The binder covered a mostly helical face of an RNA polymerase sigma factor from Desulfotignum, where acidic and amide side chains surround a hydrophobic patch bordered by a loop. All structures and changes in binding described here were predicted, not measured.

Target sequence: MPVAAVHESSSPDTGVDTYGDYLYGFAGYRVQDEILAQELVQETLVAALEARKSFAGNASENTWLTGILKHKIMDLFCYNTGKS

Starting binder: NDDEKRDRRKKLLKKFRRFLRKNNRVLRKLVKKGAPKEILKIFRKAFYEILRLVIRALSDDDEEIEDEINKKIDHDNKKLDRLLKKYKKKKKNQ

Predicted complex (target, then binder):
Amino acid sequence: MPVAAVHESSSPDTGVDTYGDYLYGFAGYRVQDEILAQELVQETLVAALEARKSFAGNASENTWLTGILKHKIMDLFCYNTGKS
Amino acid sequence: NDDEKRDRRKKLLKKFRRFLRKNNRVLRKLVKKGAPKEILKIFRKAFYEILRLVIRALSDDDEEIEDEINKKIDHDNKKLDRLLKKYKKKKKNQ
């Protein structure tokens, strides 16, 4: 196995800006409160770290992270529309 | 040995969560007091810096990086307190 293929995730901190900016954009487009969007993204990333999944930049991590964030946004929308 | 590493990781993430809650609380107060939009980007970049360190600490199991994270959190907490006082003072004078 070539070293480059093994090291595609060799800089997990390099992917942080890319994943973070994508998640901020995803949340910001759906939630009008930019600080709340930031909180949702941060909670998503910390939850991923607790599950010991890395941010190595692979496509399954992007999908998984976006799924977590999407659920948090949908829960917020349910609370806002369903609260009496 | 593996249990101790797992416990250190939990402690680190707990500290990180506590810092983020304070960070966002202060950010909300600053925005309410009229802080410019650029402050959101500053807070986001600071989050990325600490997140990179946390990822490296968890990947490399490196106590020196954990010490660096603790130092940065302490520094940023003091900076947050100073920013909040600065905006309270400005708002009061206007």

The starting binder used the first two of its three helices. Helix 1 ran along target Ile35, Gln42, Val46 and Glu50, while helix 2 reached target Val16, Asp17, Leu45 and Phe55. Each trial was compared with the best design so far, called the parent sequence. All edits were in the binder.

## Trial 1

With Arg28Leu/Gly34Lys/Lys86Leu, the binder was predicted to bind as before, and the parent sequence was kept. In helix 1, Leu28 still packed against target Ile35 but lacked the arginine's salt bridges to target Asp33 and Glu39, which therefore seemed dispensable here. Positions 34 (loop) and 86 (helix 3) made no lasting target contact before or after.

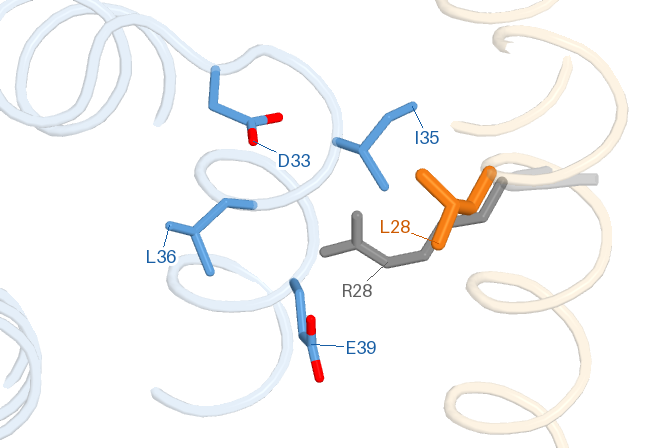
Arg28Leu beside target Asp33, Ile35, Leu36 and Glu39, with the old side chain gray, the new one orange and target residues blue. In every panel, a dashed line is a polar contact in that particular model; the text counts only contacts that most of the models share.

## Trial 2

Arg17Glu/Phe47Trp/Val54Leu left predicted affinity about unchanged and was not adopted. In helix 1, Glu17 replaced a salt bridge to target Glu50 with a like-charge approach. In helix 2, Trp47 added target Gln38 to its packing on target Gln42 and Leu45, and Leu54 reached target Leu49 more fully. Extra packing may have offset the repulsion and several lost helix 1 contacts.

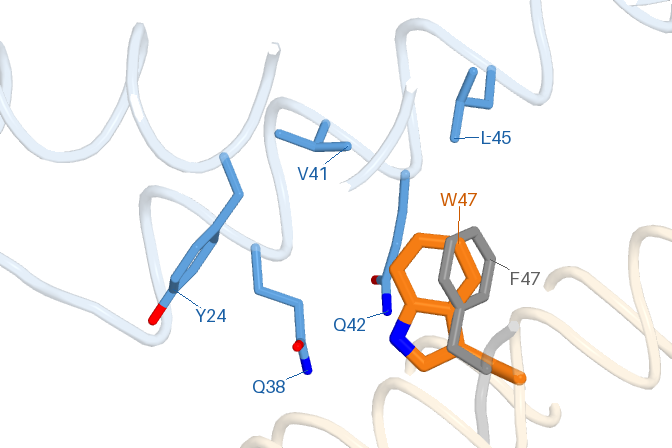
Phe47Trp near target Gln38, Gln42 and Leu45.

## Trial 3

Phe43His probably left the binder just as tightly bound in the model, so the parent sequence stood. The helix 2 phenylalanine had only grazed target Gln38 and the histidine made no persistent contact, suggesting a peripheral position.

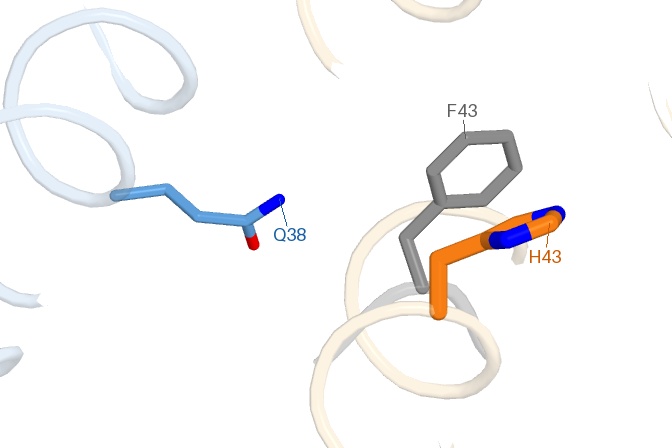
Phe43His near target Gln38.

## Trial 4

When introduced, Asn24Ile improved predicted binding and was carried forward. The helix 1 asparagine had hydrogen-bonded to target Gln38 and Gln42; isoleucine packed against both and retained contact with target Glu39. Amide hydrogen bonds compete with water, so covering the aliphatic parts of these side chains may have been worth more. Binder Arg21 also gained a salt bridge to target Glu43, and binder Leu51 reached target Leu45.

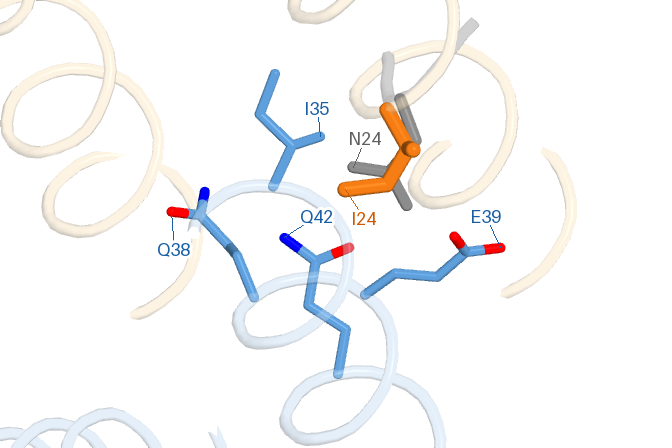
Asn24Ile among target Ile35, Gln38, Glu39 and Gln42.

## Trial 5

For Leu20Lys/Leu51Phe/Leu58Arg, computed binding went up, and all three edits joined the parent sequence. In helix 1, Lys20 extended the packing from target Gln42 to Glu43 and Val46, and took over the Glu43 salt bridge from binder Arg21. In helix 2, Phe51 added target Leu49 and Phe55 to the leucine's contacts with target Val16 and Leu45. Arg58 stayed against target Leu49 while hydrogen-bonding to the backbone of target Leu49 and Arg52. Each change was chemically plausible, but their contributions could not be separated.

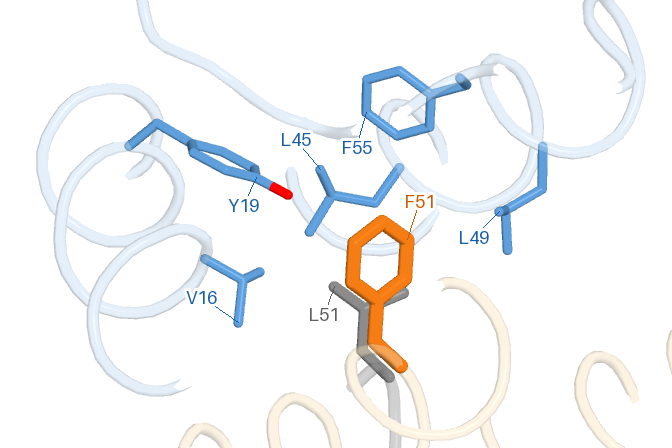
Leu51Phe among target Val16, Tyr19, Leu45, Leu49 and Phe55.

## Trial 6

The modelled interface after Asn23Ala was plausibly less stable, and the edit was dropped. The helix 1 asparagine had merely brushed target Gln42, so its direct contact hardly explained the result. The effect may have been indirect: with alanine, binder Leu40 and Arg44 lost hydrogen bonds to target Gln38.

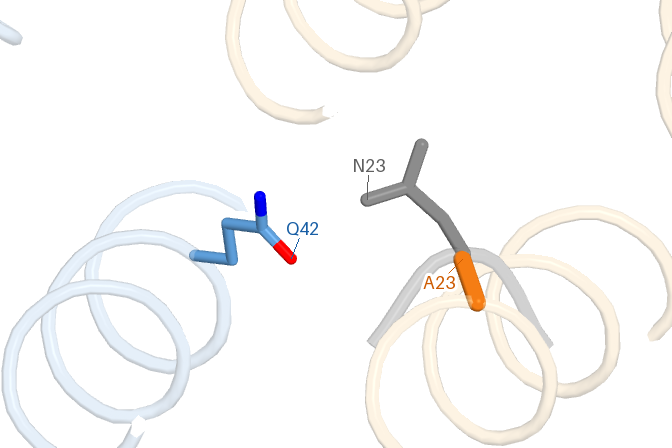
Asn23Ala near target Gln42.

## Trial 7

With Leu27Met/Phe47Leu/Ile55Thr, the binder was predicted to bind far more loosely, and the variant was discarded. Met27 in helix 1 shifted from target Ile35 to Gln38. In helix 2, Leu47 lost the phenylalanine's contact with target Val46, and the smaller, polar Thr55 no longer packed on target Phe55 and Ala56. Reduced hydrophobic coverage was a likely cause, though no single edit could be blamed.

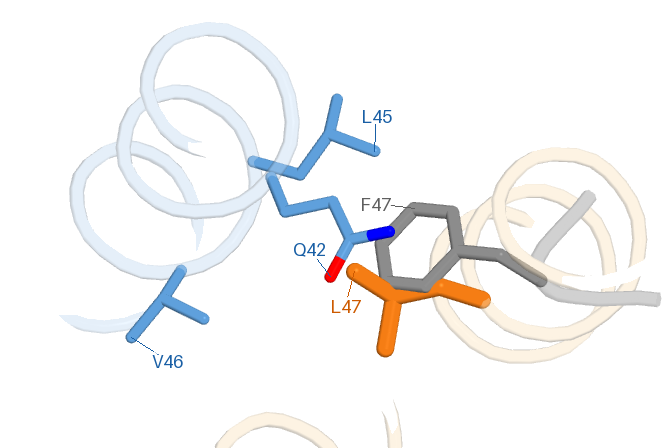
Phe47Leu near target Gln42, Leu45 and Val46.

## Trial 8

Arg52Lys retained the predicted affinity of the parent sequence, which stayed in place. In helix 2, lysine preserved the salt bridge to target Asp17 and the packing on target Val16, but lost arginine's packing and backbone hydrogen bond with target Asp13. The Asp13 contacts thus appeared expendable.

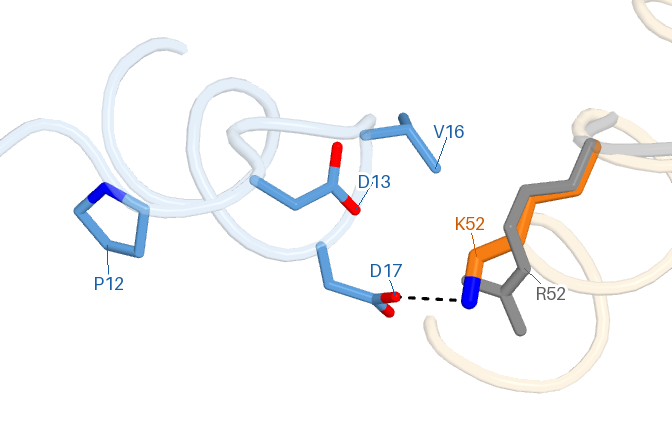
Arg52Lys near target Pro12, Asp13, Val16 and Asp17.

## Trial 9

Lys37Pro probably left modelled binding just as tight and was not retained. It removed a salt bridge to target Glu34, which may have contributed little at the interface edge. The position lies at the start of helix 2, where proline is often tolerated.

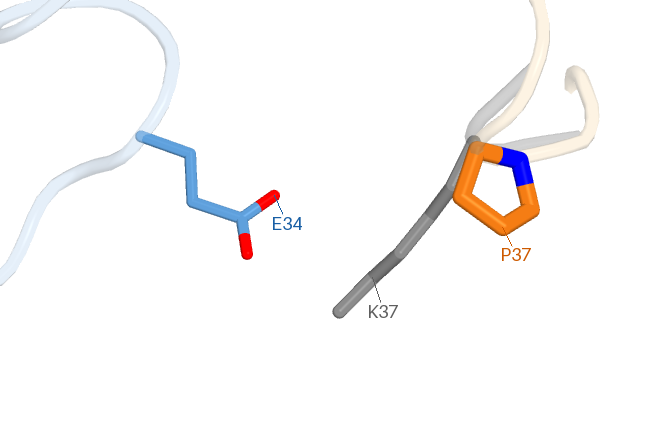
Lys37Pro near target Glu34.

## Trial 10

When introduced, Lys20Leu/Ile24Ala/Phe51Leu impaired predicted binding and was rejected. Leu20 lost target Glu43, salt bridge included, and Val46. Ala24 touched only target Glu39, and Leu51 no longer reached target Phe55. The result was consistent with the collective value of the larger side chains, without ranking them.

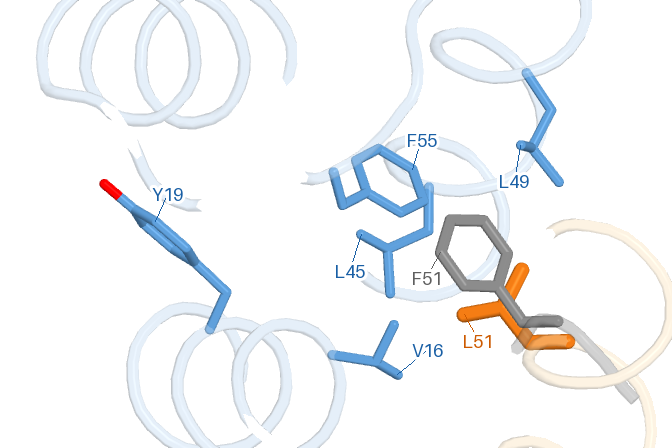
Phe51Leu among target Val16, Tyr19, Leu45, Leu49 and Phe55.

## Trial 11

For Arg28Asn/Leu40Asn/Phe47Gln, computed binding was sharply down, and the parent sequence was kept. Asn28 lost the salt bridge to target Glu39 and scarcely reached target Ile35. Asn40, in helix 2, drew away from target Glu34 and Gln38. Gln47 hydrogen-bonded to target Gln42 but left target Leu45 and Val46. Together, the amides probably supplied too little nonpolar surface.

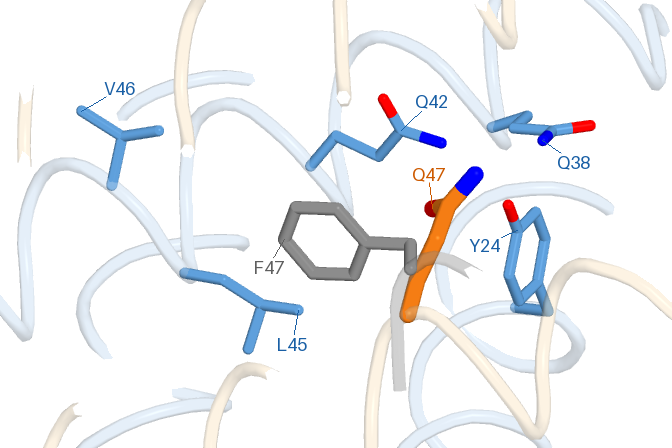
Phe47Gln near target Gln42, Leu45 and Val46.

## Trial 12

The modelled interface after Ile24Gln/Ile55Val/Ile65Pro was plausibly as stable as before, and the edits were set aside. Gln24 packed on target Glu39 and hydrogen-bonded to target Gln42, so a polar residue could serve here, at least in this combination. Val55 only skimmed target Leu49 and Phe55, suggesting that isoleucine's fuller packing was not essential. Position 65, in helix 3, remained without steady target contact.

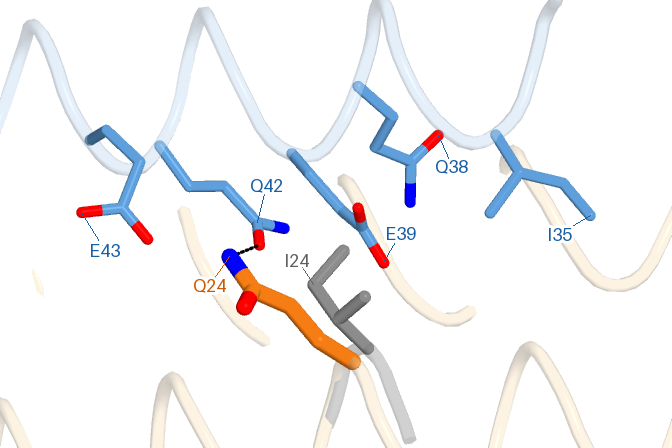
Ile24Gln near target Gln38, Glu39 and Gln42.

## Trial 13

With Arg52Met, the binder was expected to bind more loosely, so arginine stayed. Methionine held none of the contacts with target Asp13, Val16 or Asp17, and neighbouring binder Tyr48 lost its hydrogen bonds to target Asp21. Since lysine had been tolerated, positive charge near target Asp17 was probably the important feature.

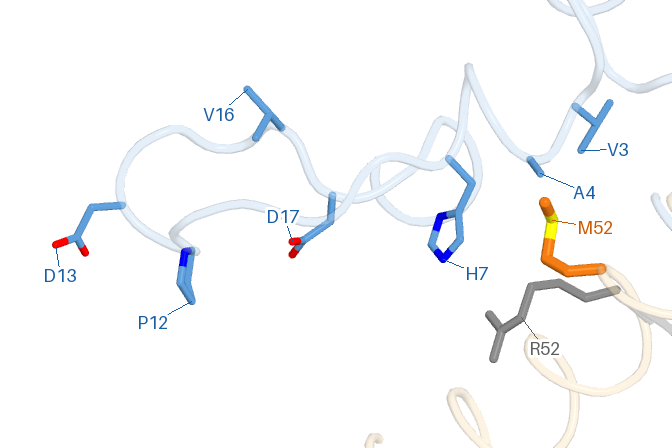
Arg52Met near target Asp13, Val16 and Asp17.

## Trial 14

Leu40Met kept predicted affinity level with the parent sequence and was not adopted. Methionine preserved the packing on target Glu34 and the hydrogen bond from the binder backbone to target Gln38. Its added contact with target Ile35 brought no evident benefit.

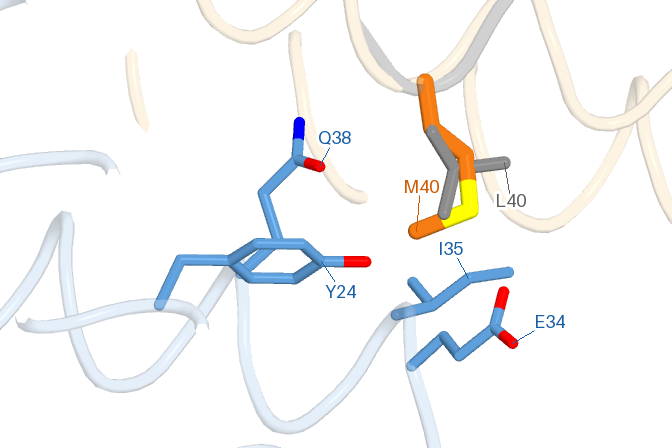
Leu40Met near target Glu34, Ile35 and Gln38.

## Trial 15

Ile24Val probably left the binder just as tightly bound in the model, and isoleucine was retained. Valine packed only on target Glu39, giving up target Gln38 and Gln42. Those contacts alone therefore could not explain the earlier gain over asparagine; the low helical propensity of asparagine may also have mattered.

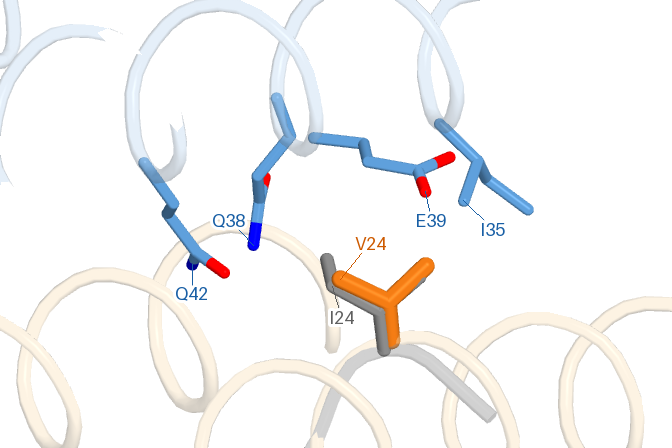
Ile24Val near target Gln38, Glu39 and Gln42.

## Trial 16

When introduced, Leu40Phe/Phe47Trp/Val54Ile severely impaired predicted binding and was rejected. The original helix 2 residues had touched target Glu34, Gln42, Leu45, Val46 and Leu49, but the variant could not be placed reliably on the target, so its contacts were unknown. Crowding from three enlargements was possible, although Trp47 had been tolerated in another background.

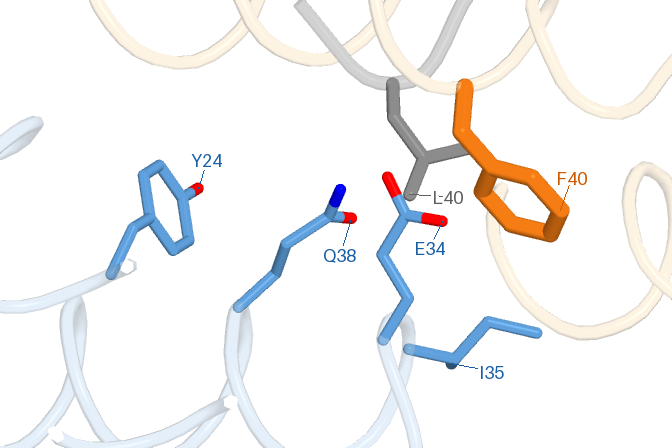
Leu40Phe near target Tyr24, Glu34, Ile35 and Gln38.

## The resulting design

The best design carried Leu20Lys/Asn24Ile/Leu51Phe/Leu58Arg. It was predicted to bind better than the starting binder, with a confidently modelled interface.

Final binder: NDDEKRDRRKKLLKKFRRFKRKNIRVLRKLVKKGAPKEILKIFRKAFYEIFRLVIRARSDDDEEIEDEINKKIDHDNKKLDRLLKKYKKKKKNQ

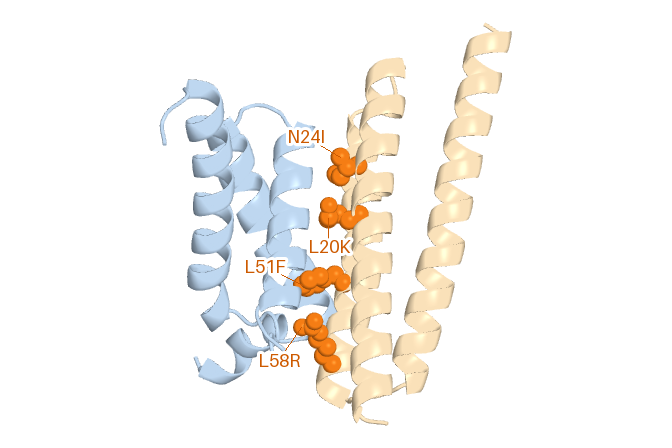
The final complex, with the target pale blue, the binder pale orange and side chains differing from the start as orange spheres.

## What the predictions favored

The predictions favored hydrophobic coverage of target Val16, Leu45, Val46, Leu49 and Phe55, supplied centrally by aromatic side chains at binder positions 47 and 51. Binder Tyr48, never varied, linked this patch to target Asp21. At binder position 24, isoleucine was preferred to asparagine, with valine and, in combination, glutamine comparable. Leucine or methionine suited position 40.

Around that core, they favored arginine or lysine at binder position 52, facing target Asp17. Binder Lys20 beside target Glu43 and binder Arg58 against the target backbone were supported only jointly with Phe51. The salt bridges from binder positions 28 and 37 appeared optional.

The predictions argued against removing the charge at binder position 52, trimming Asn23 to alanine, or enlarging positions 40, 47 and 54 together. They also disfavored combinations that replaced Phe47 with a smaller or polar residue while weakening other packing.